A glutamate on a short helix stands out at this site on an archaeal mannose-6-phosphate isomerase, with lysines nearby and a largely hydrophobic stretch of strand alongside. The binder is a nanobody, numbered sequentially along its chain rather than by an antibody scheme. All structures and binding changes here are a computational model's predictions, not observations.

Target sequence: MISIFDLKEKMNEVKGKHCSPIDIALVNDQVVRMSYIDGEFHWHKHTDQDELFYILKGKLVIQLKNQQDLTLSEGQIAVIPKGLEHCPKSVEPTYVLLFEPLSLKTRGD

Starting nanobody: QVQLVESGGGLVQAEGSLRLSCLVSGDVSRVLSMGWYRQAPGKQREFVARISSDGSTDYADSVRGRFTISKDNSKKTLYLQMGSLQPEDTAVYYCRLLAKGEYWGQGTQVTVSS

In silico complex, binder last:
Amino acid sequence: MISIFDLKEKMNEVKGKHCSPIDIALVNDQVVRMSYIDGEFHWHKHTDQDELFYILKGKLVIQLKNQQDLTLSEGQIAVIPKGLEHCPKSVEPTYVLLFEPLSLKTRGD
Amino acid sequence: QVQLVESGGGLVQAEGSLRLSCLVSGDVSRVLSMGWYRQAPGKQREFVARISSDGSTDYADSVRGRFTISKDNSKKTLYLQMGSLQPEDTAVYYCRLLAKGEYWGQGTQVTVSS
């Protein structure tokens, strides 16, 4: 049986839990996660893992070490390459889907 | 084939306690998490508690400090210890297992009388 995951239900589950992602679906050795962001996270990196951000609702600024910030609007995607120090922030409630290796640690390594 | 069977529901007075159990039958590889959800009449199903494969736990704000999720891998059983129960906790409680797919039990009724 193929499972169907309702993202609206998952949005309700993460609402208000700043930068505390939940697992949505497993795809091989990767996972789709959802995070709620309302404010600033901390600077971190993922030494061996790329991380895809998809803005499901809201607007996200991804601050990048020694580079211009990325600003992502609803429906946009960006891939933060392994090893790049970054700090996501938002000024409004923002829901993000993440696609990343299961081993990736949200707070950095 | 994976099946989840809840038990332990029932009628309890406010401030009482119940322990729910969820027996997992069948083999499941790469379990990401197990958890409890609940649905009151006329409402959407809501998250209650989750235990991840690394042992970390998470709770809905409405139950934090009153409910405890745990598991016994040798018995393939997930538990929810519910304390300080209130009428607002009345719902059908469902066991959930997330792995390659998502598996749900049939639910067990918890009714908290005032």
């Amino acid at each position: 049986m193929i499972s169907i995951f309702d993202l609206k239900e998952k949005m309700n589950e993460v609402k208000g839990k700043h930068c505390s992602p939940i697992d949505i679906a497993l795809v091989n050795d990767q996972v789709v996660r959802m995070s709620y962001i309302d404010g600033e996270f901390h600077w971190h990196k993922h030494t061996d893992q790329d991380e895809l951000f998809y803005i499901l609702k809201g607007k996200l600024v991804i601050q990048l070490k020694n580079q211009q910030d990325l600003t992502l609007s609803e429906g946009q995607i960006a891939v933060i390459p392994k090893g790049l120090e970054h700090c996501p922030k938002s000024v409004e409630p923002t829901y993000v889907l993440l696609f990343e290796p299961l081993s990736l640690k949200t707070r950095g390594d | 084939q994976v099946q989840l069977v809840e038990s332990g529901g029932g009628l309890v007075q406010a401030e009482g306690s119940l322990r729910l159990s969820c027996l997992v039958s069948g083999d499941v590889s790469r379990v990401l998490s197990m958890g409890w959800y609940r649905q009151a009449p006329g409402k959407q199903r809501e998250f209650v508690a989750r235990i991840s494969s690394d042992g970390s736990t998470d709770y809905a704000d409405s139950v934090r400090g009153r409910f405890t999720i745990s598991k016994d891998n040798s018995k393939k059983t997930l538990y929810l210890q519910m304390g300080s129960l209130q009428p607002e906790d009345t719902a059908v409680y469902y066991c959930r297992l997330l792995a390659k797919g998502e598996y749900w039990g049939q639910g067990t009724q918890v009714t908290v009388s005032s």

That glutamate is the target's E13, which the binder's Y37, F47 and R50 all contact in the starting design.

## Trial 1: position 98

What does L to Y at position 98, in the binder's CDR3, do? It gives a much poorer predicted binder than the starting design. L98 packs against the target's F5 and D23, whereas the tyrosine variant has no reliable bound structure. A rigid aromatic ring may not fit the space that leucine fills.

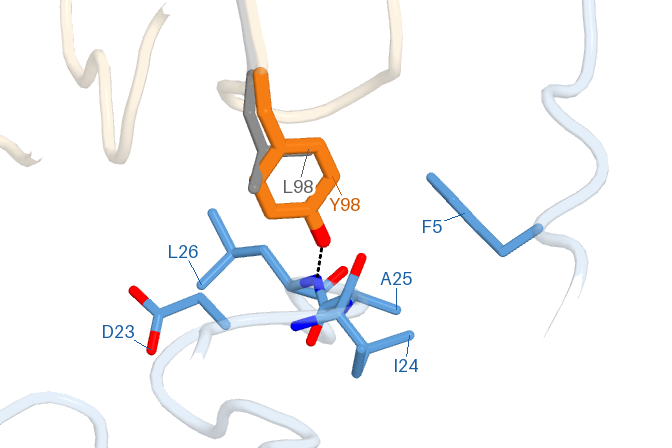
L to Y at position 98 near the target's F5 and D23, with the old side chain gray, the new one orange and target residues blue. Throughout, dashed lines are the polar contacts of just the one model drawn; the discussion ignores those that don't recur across predictions.

## Trial 2: position 50

How does R to G at position 50, in CDR2, fare? The variant is a poorer predicted binder, so the starting design remains the running best. R50 forms a salt bridge with the target's E13 and lies against I22. Glycine has no side chain for either job, and the complex can no longer be modelled with confidence.

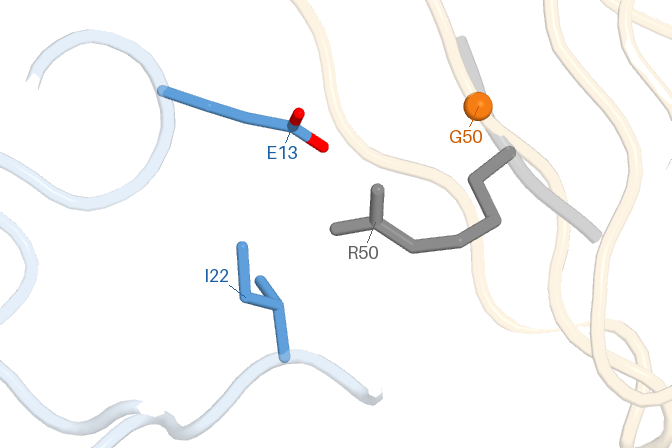
R to G at position 50, with the target's E13 and I22.

## Trial 3: position 52

What comes of S to Q at position 52, also in CDR2? This is a better predicted binder, and it becomes the running best. Serine makes no lasting contact with the target, while the longer glutamine hydrogen-bonds to the backbone of the target's P21. That reach plausibly explains the gain, which comes even though the binder's R45 loses its salt bridge with the target's E9.

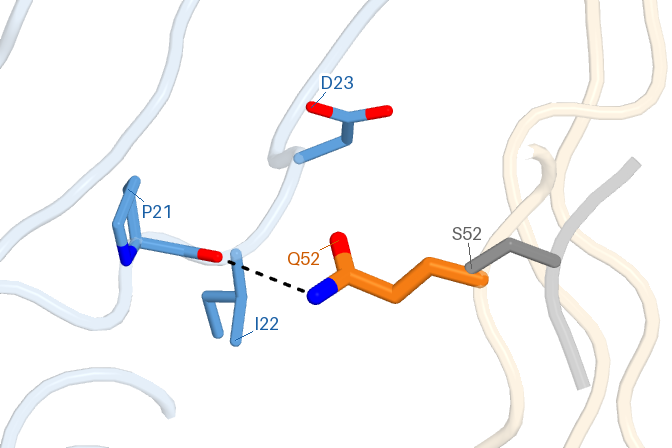
S to Q at position 52, beside the target's P21, I22 and D23.

## Trial 4: position 52

And Q to E at position 52? The result is a poorer predicted binder than the running best. Glutamate has nearly the same shape, but it cannot donate a hydrogen bond to the target's P21 backbone, and it puts a negative charge near the target's D23. Salt bridges gained elsewhere, from the binder's R45 to E9 and its E102 to K10, evidently do not compensate.

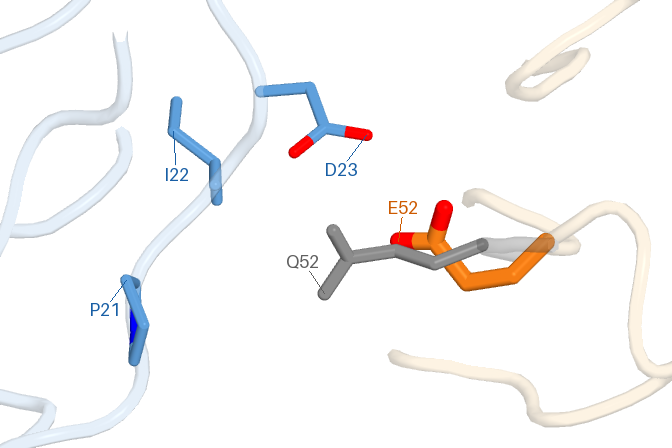
Q to E at position 52, beside the target's P21 and D23.

## Trial 5: position 32

What happens with L to Y at position 32, in CDR1? The design is a far poorer predicted binder. In the running best, L32 nestles against the target's D23, L26 and L102. With tyrosine, no dependable binding arrangement emerges, perhaps because the larger side chain crowds this mostly nonpolar patch.

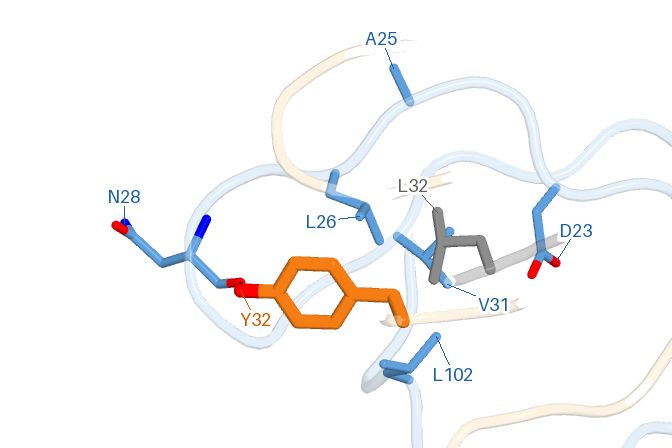
L to Y at position 32, near the target's D23, L26 and L102.

## Trial 6: position 52

How does Q to H at position 52 compare? It makes a much poorer predicted binder. Glutamine's bond to the target's P21 backbone gives way to an uncertain complex. Histidine can donate hydrogen bonds too, but its stiffer ring may be unable to present a donor in the same place.

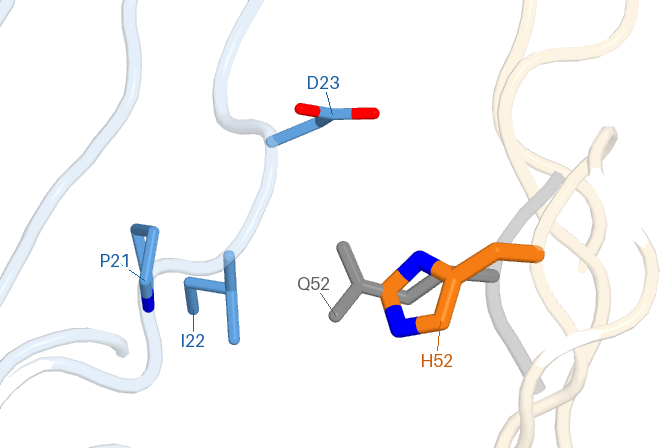
Q to H at position 52, with the target's P21, I22 and D23.

## Trial 7: position 50

What is the effect of R to I at position 50? A far poorer predicted binder results, with no trustworthy placement on the target. Isoleucine might seem a natural neighbor for the target's I22, but it cannot replace arginine's salt bridge to E13. Hydrophobic contact alone appears insufficient here.

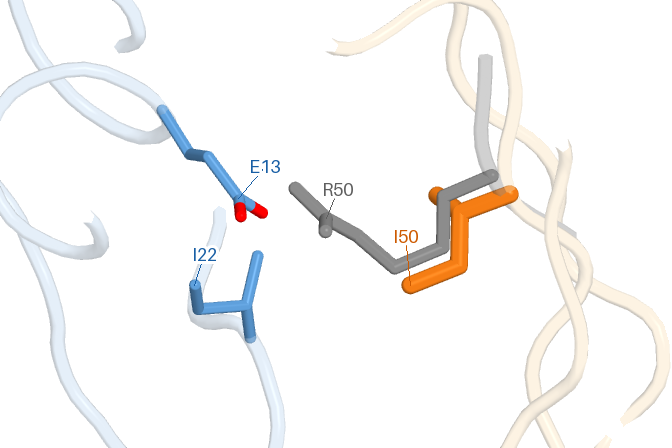
R to I at position 50, next to the target's E13 and I22.

## Trial 8: position 98

Where does L to M at position 98 lead? It leads to a much poorer predicted binder. Leucine's packing on the target's F5 and D23 is replaced by a complex too uncertain to interpret. Methionine is hydrophobic and similar in volume, so leucine's branched shape may matter as well as its size.

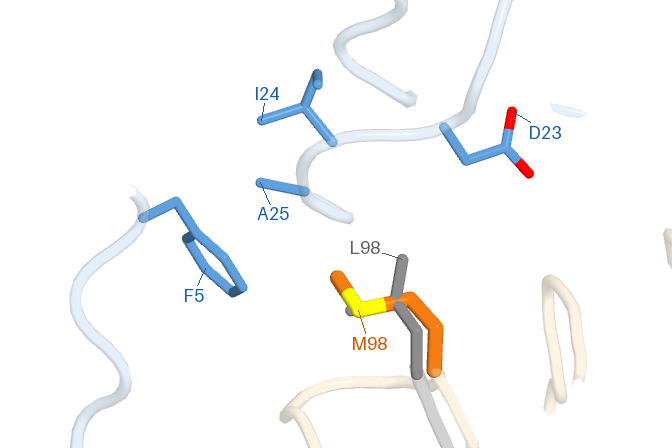
L to M at position 98, near the target's F5 and D23.

## Trial 9: position 32

What about L to R at position 32? This variant is a far poorer predicted binder, and it settles into no convincing position. Arginine could in principle pair with the target's D23, but leucine also touches the nonpolar L26 and L102. Like tyrosine, arginine is bigger and more polar than leucine, and either trait could be at fault.

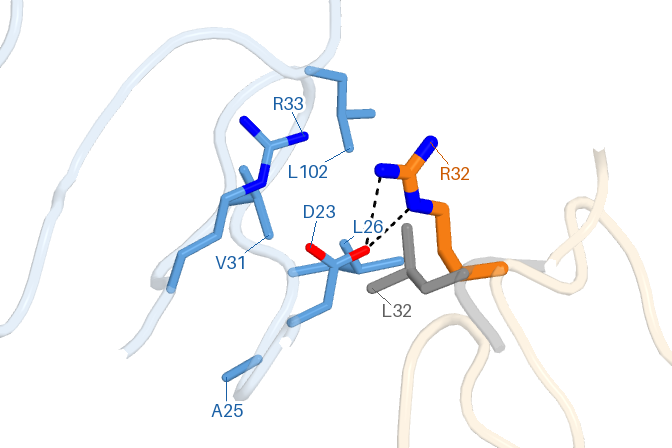
L to R at position 32, with the target's D23, L26, R33 and L102.

## Trial 10: position 58

How does the design respond to D to F at position 58, in CDR2? It becomes a much poorer predicted binder. D58 makes a salt bridge with the target's K17, and the phenylalanine variant cannot be placed reliably. Lost charge pairing is a likely cause, though added bulk may contribute.

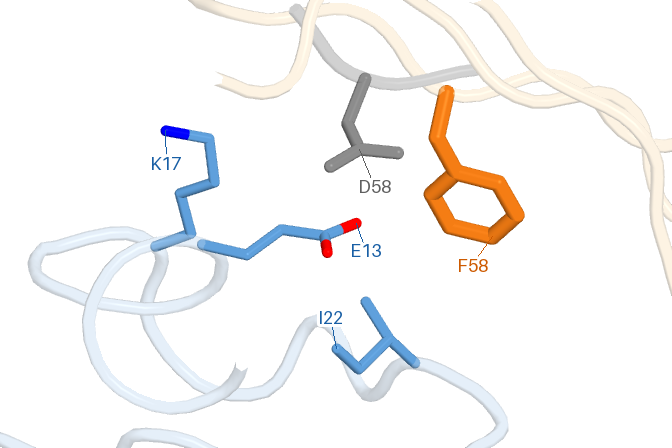
D to F at position 58, near the target's E13, K17 and I22.

## Trial 11: position 50

What does R to W at position 50 bring? The outcome is a far poorer predicted binder, without a credible bound structure. Tryptophan offers a broad surface for the target's I22 but no positive charge for E13. Glycine, isoleucine and tryptophan differ widely in size, so their shared lack of that charge is the simplest explanation.

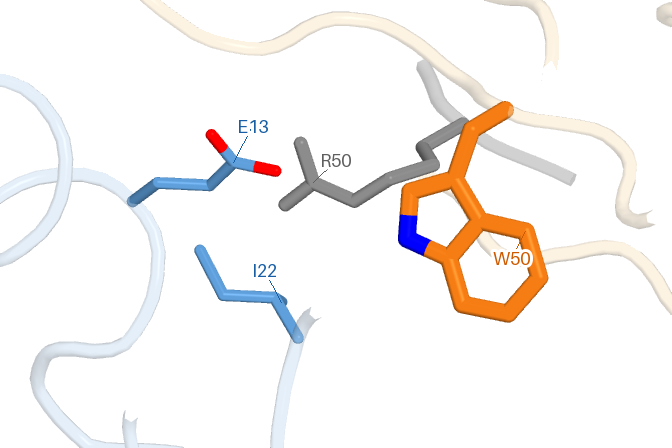
R to W at position 50, with the target's E13 and I22.

## Trial 12: position 52

How does Q to A at position 52 turn out? Alanine gives a poorer predicted binder. The hydrogen bond to the target's P21 backbone disappears with nothing in its place, and the binder's R50 now sits near the like-charged K17 of the target. Taken with serine, glutamate and histidine, this suggests that the position needs a long, flexible, neutral donor.

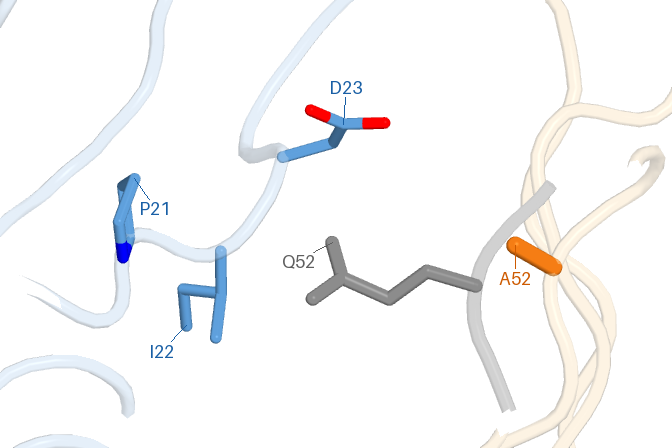
Q to A at position 52, beside the target's P21, I22 and D23.

## Trial 13: position 98

What follows from L to V at position 98? The variant is a much poorer predicted binder, and its placement on the target is unresolved. Valine may be too short to reach the target's F5 and D23 as leucine does. Since larger, smaller and similarly sized replacements all lose ground, a close fit of shape seems to be required.

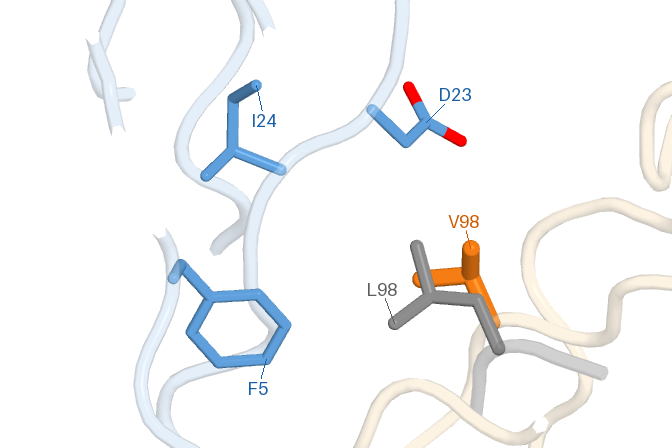
L to V at position 98, near the target's F5, D23 and I24.

## Trial 14: position 59

What does Y to G at position 59, in CDR2, change? It yields a better predicted binder, which becomes the running best and keeps Q52. Tyrosine and glycine both hydrogen-bond to the target's K17 through their own backbone, so the ring is not needed for that contact. The binder's R64 is no longer close to K17, which may ease repulsion, but the contacts at position 59 itself do not explain the gain.

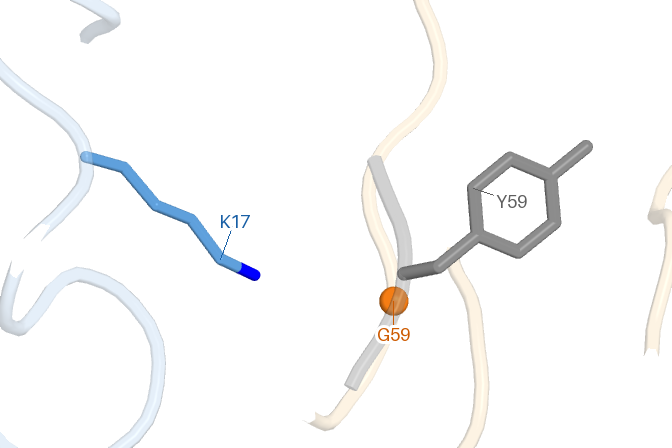
Y to G at position 59, with the target's K17.

## Trial 15: position 101

How does G to Q at position 101, in CDR3, work out? The design is a better predicted binder and takes over as the running best, retaining Q52 and G59. Glycine only grazes the target's S3, whereas glutamine hydrogen-bonds to both its backbone and its side chain. An amide can donate and accept, which probably suits this polar spot near the target's N-terminus.

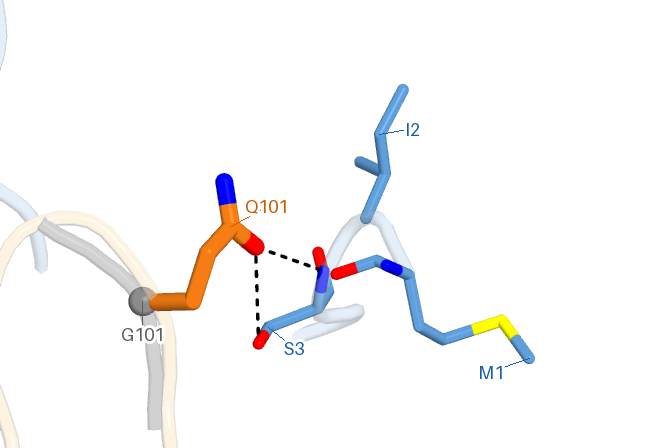
G to Q at position 101, beside the target's M1, I2 and S3.

## Trial 16: position 32

What does L to Y at position 32 do with G59 and Q101 present? It again produces a far poorer predicted binder, and the running best stands. Leucine here rests on the target's D23 and L26, while tyrosine leaves the complex in doubt. The mutations elsewhere apparently do nothing to accommodate the ring.

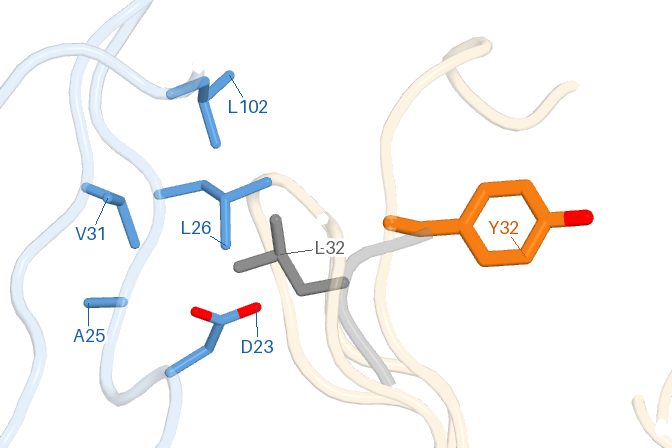
L to Y at position 32, near the target's D23, L26 and L102.

## The resulting design

The overall best comes from trial 15 and combines S to Q at position 52, Y to G at position 59 and G to Q at position 101. It is a far better predicted binder than the starting design, with a confidently modelled interface.

Final nanobody: QVQLVESGGGLVQAEGSLRLSCLVSGDVSRVLSMGWYRQAPGKQREFVARIQSDGSTDGADSVRGRFTISKDNSKKTLYLQMGSLQPEDTAVYYCRLLAKQEYWGQGTQVTVSS

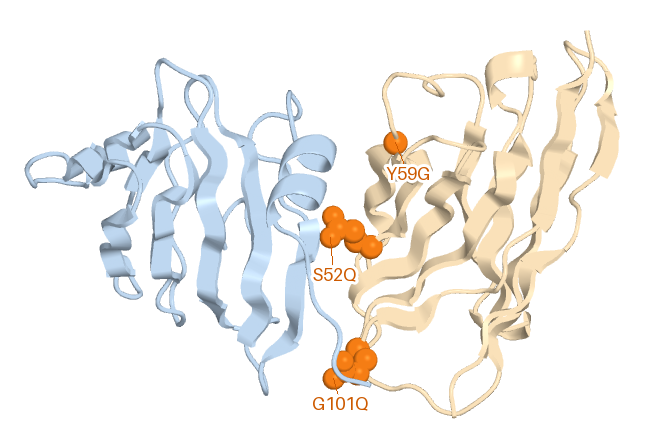
The whole final complex, with the target pale blue, the binder pale orange and side chains that differ from the start as orange spheres.

## What this target wants

The predictions favor complementary charges at the binder's positions 50 and 58: arginine for the target's E13 and aspartate for its K17. They favor leucine at position 32, against the target's D23 and L26, and at position 98, against F5. Glutamine is preferred at position 52, where it finally bonds to the target's backbone at P21 and D23, and at position 101, facing S3. Position 59 contributes through its backbone, and glycine does better there than tyrosine.

Other binder residues support the final interface, though no trial tests them. Y37 and F47 lie against the target's E13, E102 meets S3 and F5, and R30 packs on L26 while forming a salt bridge with D29.

The predictions argue against removing the charge at position 50 or 58, placing an acid, a histidine or a short side chain at position 52, and putting large polar residues at position 32. At position 98, even conservative hydrophobic swaps are disfavored.